Editing a nanobody against leucine--tRNA ligase

This site on leucine--tRNA ligase from Euteleostomi poses a mixed chemical problem. Its strands expose leucine and phenylalanine side chains that suit a nonpolar cover, while the neighboring loops present asparagine, threonine, arginine and backbone groups that need polar partners once water is displaced.

The target sequence, which may be a single domain of the enzyme: QASERVILHCAEYEDAVATLSIMLAPMAPHIASEIWKGLSHIPNKLCTHHRWDLDVLQQPWPTVDPEYLQQPDIVDMTVLINNKFCGKVGVPQQVARDAEVIRELVLQSKLGSEYLQGRTITKFFLSPRTALVNFLVQE

The starting binder, a nanobody (VHH): QVQLVESGGGLVQAGGSLRLSCAASGSDTSNYVMGWYRQAPGKQRELVAAIHNEIPLKYADSVKGRFTLSRDNAKNTVYLQMNSLKPEDTAVYYCNVEGEDDYWGQGTQVTVSS

Modelled complex:
């Protein structure tokens, strides 16, 4: 049951639950219909692009906001030290296959400053398709 | 100079199991990511599973829960246990050692009949 809290009147929350109901409907239509029915009866609708007077199965399939299609090309590189997971570092995709650039970016990152500074790196291995770099350091 | 030899492919009925092996020779691959890729006719080669040392790193969504990748470092060999096989798994499976220069095996055919 909706509480009197303000969060239930947020347009982003209303749209998220409505969108989830639409996407759920092909696989669980009775649950989706009950969620939609509950949502459609809440007064003062904030989202006007949904047909609240129609059933959940009569809604158009959701589309992605074009703003979110313009994502930066960042690869989350997994960093191992002596074959053990240490953390992740975001790197530009255009350099993700360049071992020397990747080595330098990781060394200059917060992770590199914390775990690699002052240590002798004997070898490193880049696996660009799995987005992984493994630093072998003297212990 | 790493050489990779795949084995264990064949014909199997849907729902069956196969175990692929990839033996690496020429140098120790324990610090490298190794994996299995597959290529169905008319499709691009895709990652199936990858492992570093003895810890699996990644499985393709289409094989999660059905395939298990493991590695025997003493034998320098990776294994792909494929259970609950589907006709969609039909492909040539390639073993890979990933680095700046990739090493690939020649591939082993897996055919899953309905």
């Amino acid at each position: 049951q909706a509480s009197e809290r303000v969060i239930l009147h947020c347009a982003e929350y209303e749209d998220a639950v409505a969108t989830l109901s639409i996407m759920l409907a092909p696989m669980a239509p009775h649950i989706a219909s009950e969620i939609w029915k509950g949502l459609s009866h809440i007064p003062n609708k904030l989202c006007t692009h949904h047909r609240w007077d129609l059933d959940v199965l009569q809604q158009p399939w959701p589309t992605v906001d074009p703003e979110y299609l313009q994502q930066p090309d960042i690869v989350d590189m997994t960093v191992l030290i002596n074959n053990k997971f240490c953390g992740k570092v975001g790197v530009p995709q255009q350099v993700a296959r360049d071992a020397e650039v990747i080595r330098e970016l990781v060394l200059q990152s917060k992770l590199g400053s914390e775990y690699l500074q002052g240590r002798t790196i004997t070898k490193f291995f880049l696996s660009p398709r799995t987005a992984l770099v493994n630093f072998l350091v003297q212990e | 100079q790493v050489q990779l030899v795949e084995s264990g492919g064949g014909l199997v009925q849907a729902g069956g199991s196969l175990r692929l092996s990839c033996a690496a020779s020429g140098s120790d691959t324990s610090n490298y990511v190794m994996g299995w890729y597959r290529q169905a006719p008319g499709k691009q080669r895709e990652l199936v599973a990858a492992i570093h040392n003895e810890i699996p790193l990644k499985y393709a969504d289409s094989v999660k829960g059905r395939f298990t990748l493991s590695r025997d470092n003493a034998k320098n060999t990776v294994y792909l246990q494929m259970n609950s096989l589907k006709p969609e798994d039909t492909a040539v499976y390639y073993c890979n050692v990933e680095g700046e220069d990739d090493y690939w095996g020649q591939g082993t055919q897996v055919t899953v009949s309905s």

All structures and binding changes here come from a computed assessment of each variant's interface, not from measurement. Numbering is sequential along each chain and follows no antibody scheme.

At the start, the binder's CDR1 lays Asn31 and Tyr32 against target Phe125, and His52 in CDR2 meets target Leu80 and Asn83. From CDR3, Glu98 and Asp102 reach the target loop around Arg129. Every edit is in the binder, and each mutant is compared with the parent, meaning the best design so far.

The first mutant combines Val33Ser in CDR1 with His52Leu in CDR2 and is predicted to diminish binding. In the parent, Val33 rests against target Ser127, Thr130 and Leu132, while His52 hydrogen-bonds to target Asn83 and Asn134. The mutant cannot be placed reliably. Serine offers less nonpolar surface and leucine cannot make those bonds, so either edit could be responsible. Neither is kept.

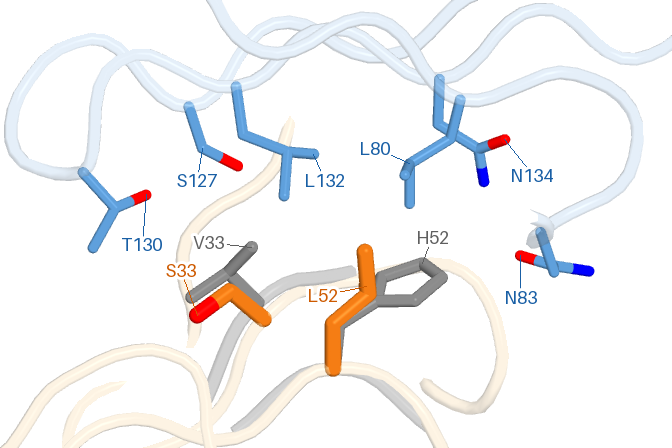
Val33Ser and His52Leu overlaid on the parent's pose near target Leu80, Asn83, Ser127 and Leu132, with old side chains gray, new ones orange and target residues blue. Dashes in these pictures mark polar contacts in a single prediction; some don't hold up in repeat predictions, and the text doesn't count them.

With Ala50Ser in CDR2 and Glu98Pro in CDR3, the design underperforms badly in silico. Binder Ala50 only grazes target Thr130, but Glu98 hydrogen-bonds to that threonine's side chain and to the backbone of target Arg129 and Thr130. No dependable pose emerges. Proline removes the carboxylate and constrains the loop, making it the likelier cause, though the pair does not isolate it.

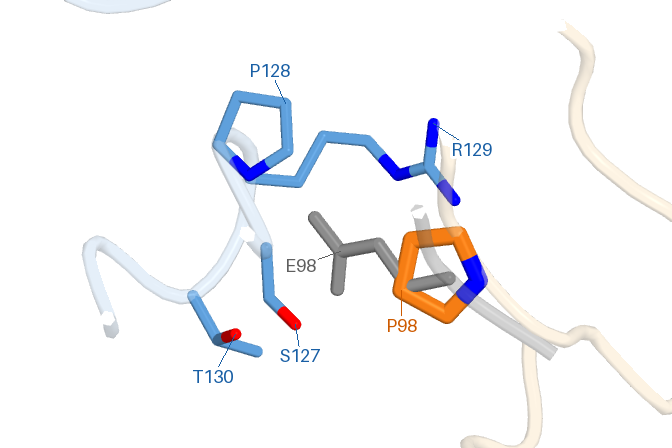
Glu98Pro overlaid on the parent's pose beside target Ser127, Pro128, Arg129 and Thr130.

Glu98Trp, made alone, is predicted to diminish binding sharply. The mutant has no trustworthy placement, so the explanation rests on the parent, where glutamate accepts hydrogen bonds from the target loop. An indole cannot take over that role and is probably too bulky for the space. The starting design remains the parent.

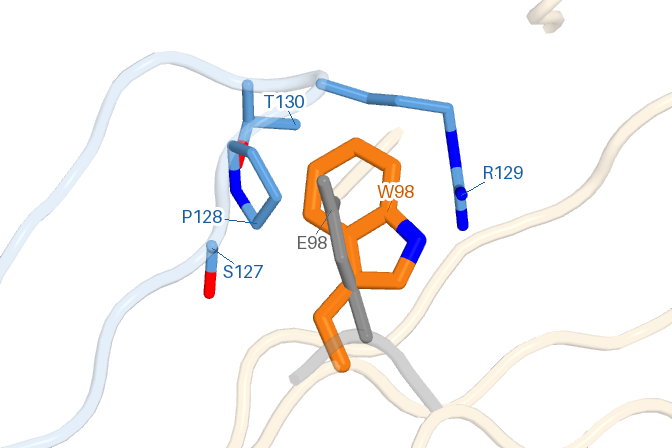
Glu98Trp superimposed on the parent's pose, with target Ser127 through Thr130.

Gly99Ser in CDR3 is predicted to boost binding. Like the glycine, the serine only brushes target Leu126 and Pro128. Binder Glu100 gains a hydrogen bond to the backbone of target Ala99 but also nears the like charge of target Asp98, and binder Leu57 eases off target Leu132. These mixed changes do not explain the gain, although serine may help by making CDR3 less flexible. Ser99 is carried forward.

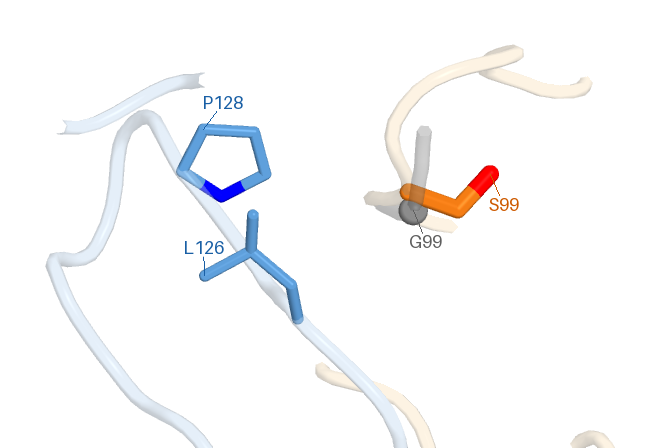
Gly99Ser next to target Leu126 and Pro128.

Pairing Leu57Tyr in CDR2 with Glu98Arg gives a mutant that falls far below the new parent in silico. Binder Leu57 has only glancing contact with target Thr130 and Leu132, whereas Glu98 is bonded into the target loop. The new geometry is uncertain, but arginine would replace a hydrogen-bond acceptor with a donor and bring positive charge toward target Arg129. Both edits are dropped.

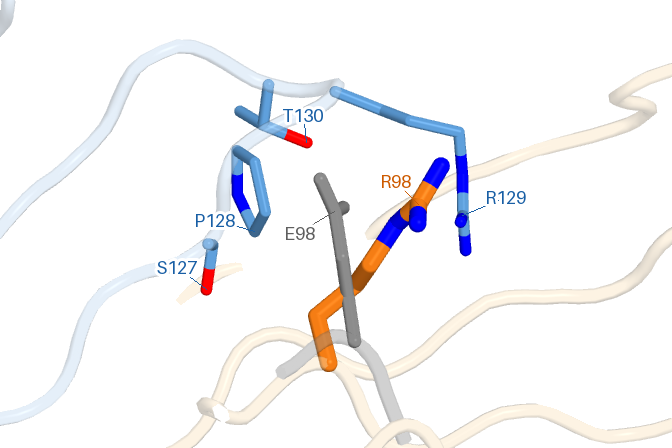
Glu98Arg laid onto the parent's pose near target Ser127, Pro128, Arg129 and Thr130.

The mutant carrying Val33Pro in CDR1 and Glu100Pro in CDR3 outperforms the parent in silico. Pro33 stays against target Ser127 and Leu132, though it gives up valine's backbone hydrogen bond to Ser127 and its contact with target Thr130. Pro100 has no stable contact, so the hold on target Ala99 goes, along with the unfavorable approach to target Asp98. Elsewhere, binder Tyr37 and Ala50 settle against target Arg129 and Thr130 respectively, and binder Asn53 bonds to the backbone of target Asn83. Stiffer loops and relief of charge repulsion are both plausible reasons. The prolines enter the parent together.

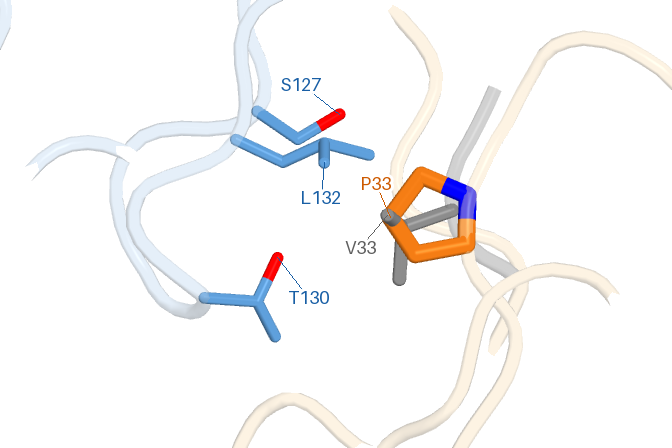
Val33Pro among target Ser127, Thr130 and Leu132.

Asn31Gly in CDR1 brings a large predicted loss of binding. The backbone hydrogen bond to target Asn134 survives, but the side chain's bond to target Asn83 and its packing against target Phe125 disappear. Binder His52 also loses its bond to Asn83, and binder Glu98 its bond to the backbone of target Thr130. A side chain at position 31 appears to help seat the wider interface, so Asn31 stays.

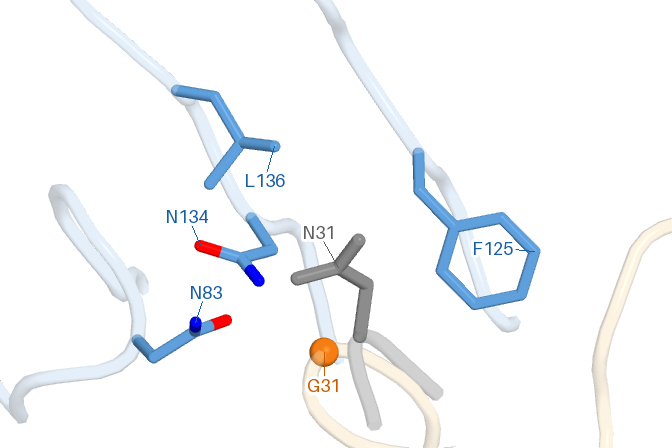
Asn31Gly with target Asn83, Phe125, Asn134 and Leu136.

Together, Pro33Trp and Leu57Tyr underperform by a wide margin in silico. In this parent both binder residues touch target Leu132, with Leu57 also reaching target Thr78 and Thr130. The mutant finds no convincing binding position. Large aromatic rings may crowd this shared patch, but their separate effects are unknown, and neither is kept.

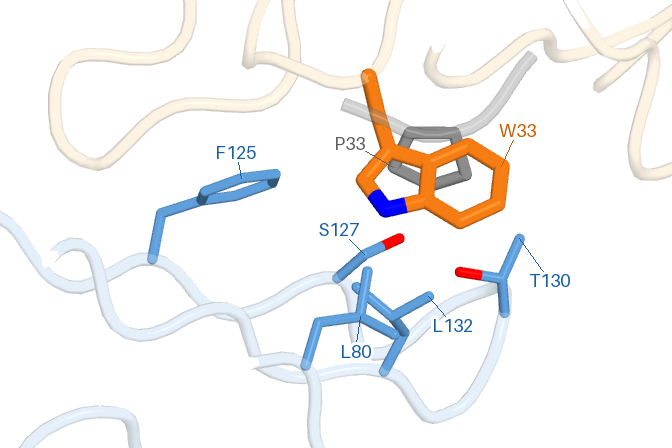
Pro33Trp near target Leu80, Phe125, Ser127, Thr130 and Leu132.

His52Phe in CDR2 plus Asp101Asn in CDR3 is predicted to diminish binding. Phenylalanine preserves the packing against target Leu80 and Leu132, but it touches target Asn83 without the hydrogen bond that histidine makes. Binder Ile55 also leaves Leu80. Binder position 101 has no lasting target contact in either form, so the lost bond is the more direct explanation, although removing a charge could matter indirectly. The parent stands.

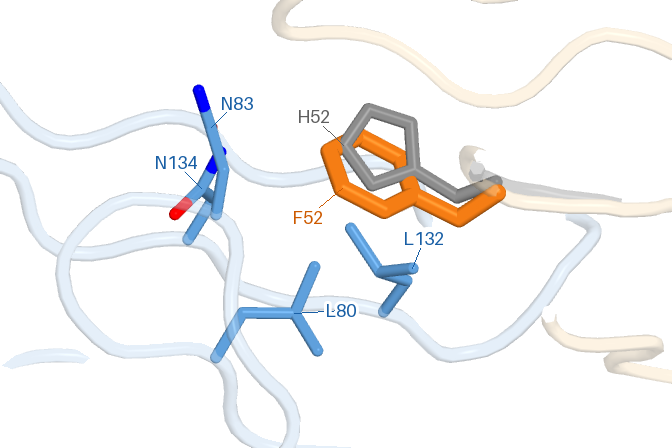
His52Phe beside target Leu80, Asn83, Leu132 and Asn134.

On its own, Glu98Thr underperforms heavily in silico and is discarded. No reliable complex is modelled. Threonine is small and can hydrogen-bond, but it is neutral and branches close to the backbone. Polarity alone therefore seems insufficient to replace the carboxylate's bonds to target Arg129 and Thr130.

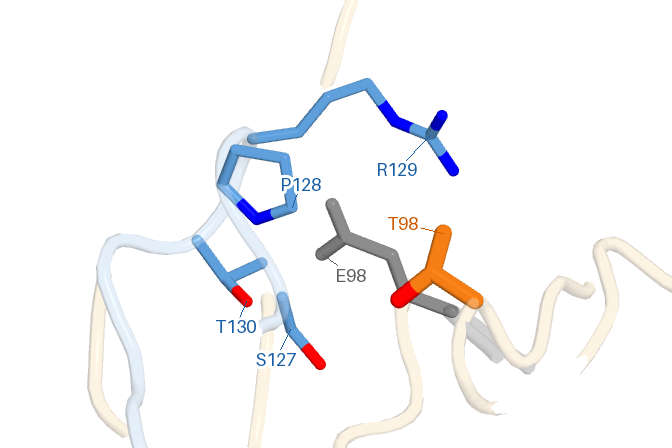
Glu98Thr overlaid on the parent's pose along target Ser127 through Thr130.

Glu98Trp, now made in the parent carrying Pro33, Ser99 and Pro100, is again predicted to diminish binding greatly. The glutamate it replaces still bonds to target Arg129 and Thr130, and the mutant again lacks a credible pose. Changing the neighboring binder residues has apparently made the acid no easier to spare.

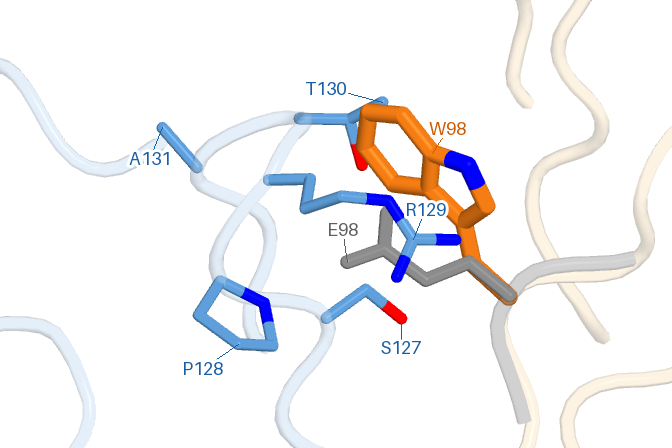
Glu98Trp laid onto the parent's pose beside target Ser127 through Ala131.

Asn31Phe and Tyr32Trp, adjacent in CDR1, leave predicted binding about the same. Phe31 keeps the backbone bond to target Asn134 and spreads over target Lys123, Phe124, Phe125 and Leu136, while Trp32 covers Phe125 and reaches Lys123. In exchange, binder positions 31 and 52 both lose their hydrogen bonds to target Asn83. Broader packing may roughly repay the lost polar contacts, which glycine at position 31 could not do. The parent is retained.

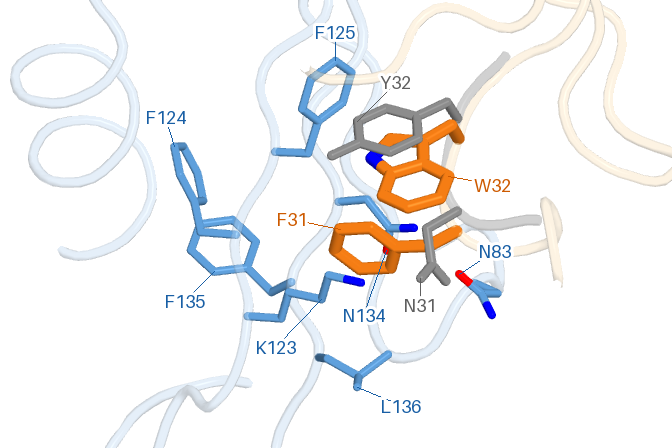
Asn31Phe and Tyr32Trp with target Asn83, Lys123, Phe125, Asn134 and Leu136.

For Tyr32Asn in CDR1 with Asp102Asn in CDR3, predicted binding drops steeply. In the parent, the Tyr32 ring lies against target Phe125 and Asp102 forms a salt bridge with target Arg129. The edits remove both the ring and the charge, and the mutant's placement is unresolved. Either loss could account for the result, and neither edit goes forward.

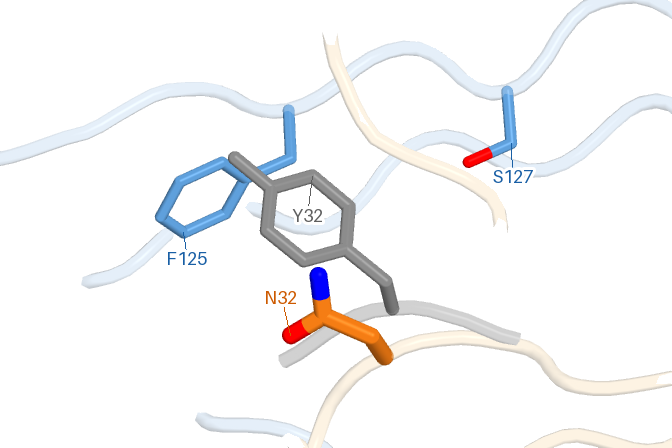
Tyr32Asn superimposed on the parent's pose near target Phe125 and Ser127.

A mutant with His52Arg and Glu98Ala strongly underperforms in silico and is set aside. It yields no dependable pose. Alanine cannot reproduce glutamate's side-chain bonds to the target loop, and arginine puts a long, charged chain where histidine meets target Leu80 and Leu132. Earlier single edits suggest that losing the acid could be enough, leaving the effect of Arg52 unknown.

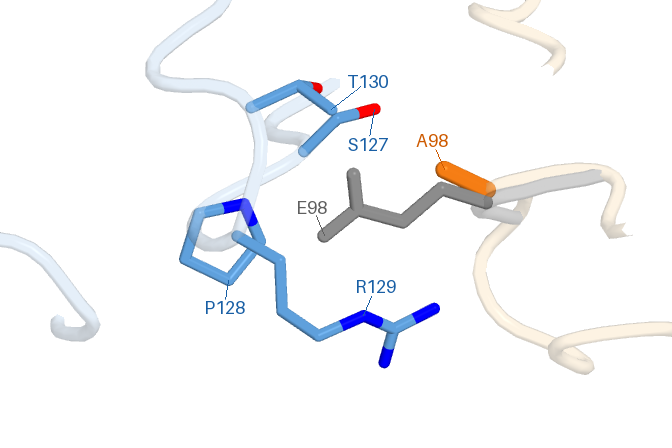
Glu98Ala overlaid on the parent's pose with target Ser127, Pro128, Arg129 and Thr130.

Pro33Ser with Leu57Phe is predicted to diminish binding by a large amount. Ser33 makes a backbone hydrogen bond to target Ser127 and also bonds to target Thr130, but proline's packing against Ser127 and Leu132 is gone. Phe57 holds target Thr130 and Leu132 while losing target Thr78. Nearby in CDR2, Ile55 lifts off target Leu80 and Phe85, and Asn53 loses its bond to target Asn83. The new polar contacts seem a poor trade for the nonpolar fit, and the parent is unchanged.

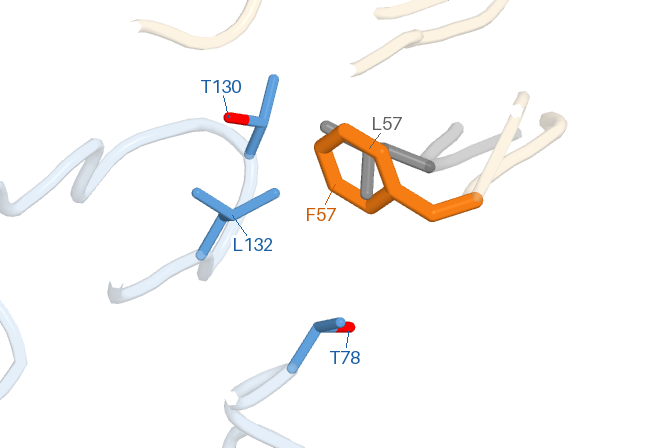
Leu57Phe beside target Thr78, Thr130 and Leu132.

The single edit Tyr32Asp performs far worse than the parent in silico. The mutant cannot be positioned with confidence, but the edit puts a small, strongly hydrated acid where a ring covers target Phe125. Since the mutant containing Trp32 holds level and the one containing Asn32 does not, this position appears to favor an aromatic side chain. Tyr32 stays.

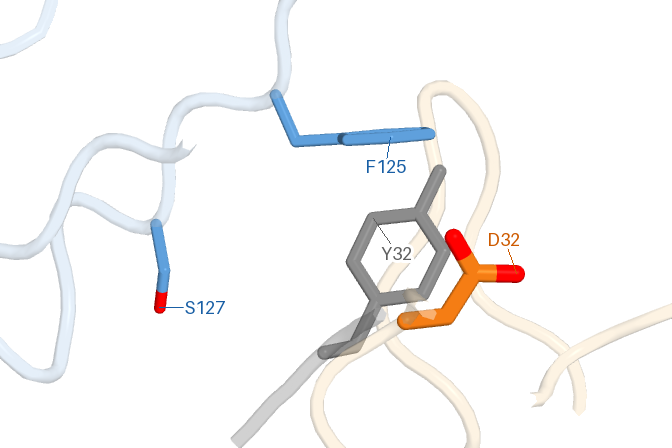
Tyr32Asp near target Phe125 and Ser127.

Combining Pro33Arg in CDR1 with Lys58Leu in CDR2 is predicted to diminish binding severely. The parent's Pro33 fits against target Ser127 and Leu132, and its Lys58 bonds to the backbone of target Arg129 while touching Thr130. With no reliable pose, crowding by the new arginine and loss of the lysine's bond both remain possible causes. Neither edit is kept.

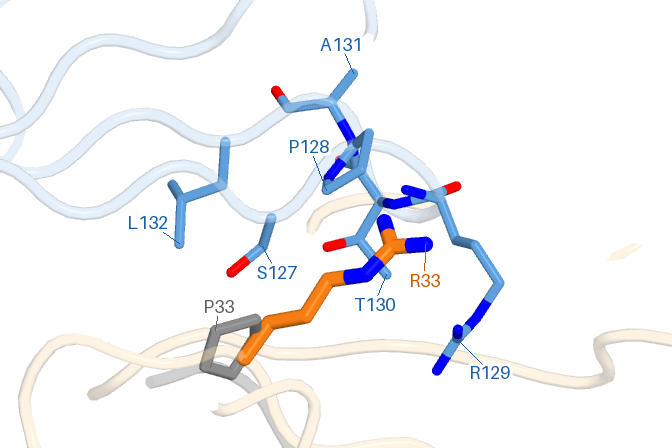
Pro33Arg laid onto the parent's pose along target Ser127 through Leu132.

With Asn53Gly in CDR2 and Glu98Asp in CDR3, the mutant outperforms the parent in silico. Asp98 preserves glutamate's hydrogen bonds to target Ser127, Arg129 and Thr130 and adds contact with target Pro128, while Gly53 gives up the bond to target Asn83. Binder Asp28 gains a salt bridge with target Lys123 and contact with Phe125, and binder Pro100 meets target Leu126. Meanwhile, binder Tyr37 and Ala50 release target Arg129 and Thr130. The shorter acid may let the nanobody settle differently while holding the same loop, though the glycine could also contribute. Both edits are kept.

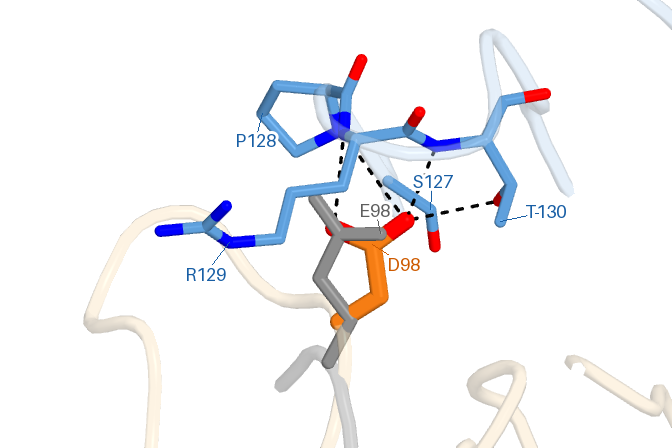
Glu98Asp with target Ser127, Pro128, Arg129 and Thr130.

This mutant is the best design overall, carrying Val33Pro, Asn53Gly, Glu98Asp, Gly99Ser and Glu100Pro. It far outperforms the starting nanobody in silico, and its interface is predicted with moderate confidence.

Its sequence: QVQLVESGGGLVQAGGSLRLSCAASGSDTSNYPMGWYRQAPGKQRELVAAIHGEIPLKYADSVKGRFTLSRDNAKNTVYLQMNSLKPEDTAVYYCNVDSPDDYWGQGTQVTVSS

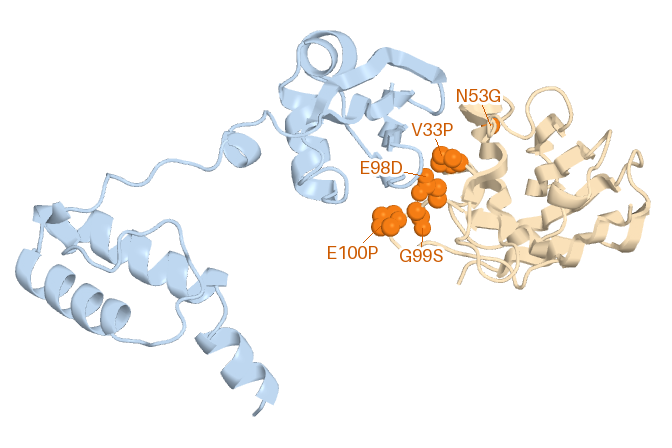
The whole final complex, with the target pale blue, the binder pale orange and the side chains that differ from the start as orange spheres.

Above all, the predictions favor a carboxylate at binder position 98, facing the backbone of target Arg129 and Thr130 and the threonine's hydroxyl. Glutamate and aspartate both serve, whereas every mutant without an acid there fares much worse. The best design flanks this anchor with salt bridges from binder Asp102 to target Arg129 and from binder Asp28 to target Lys123, although neither is tested alone.

Over target Phe125, the predictions favor an aromatic ring at binder position 32 and a side chain at 31 that can hydrogen-bond or pack. Around target Leu132 they favor compact nonpolar residues, proline or valine at binder position 33 and leucine at 57, with binder His52 supplying both packing and a bond to target Asn83. The preferences at 33, 52 and 57 come from paired edits and are less certain. In CDR3, Ser99 is favored despite little direct contact, and Pro100 is favored in company with Pro33. The changes to avoid are removing the acid at 98, stripping the side chain from 31, putting a small polar residue at 32 and, more tentatively, adding bulk at 33 or 57.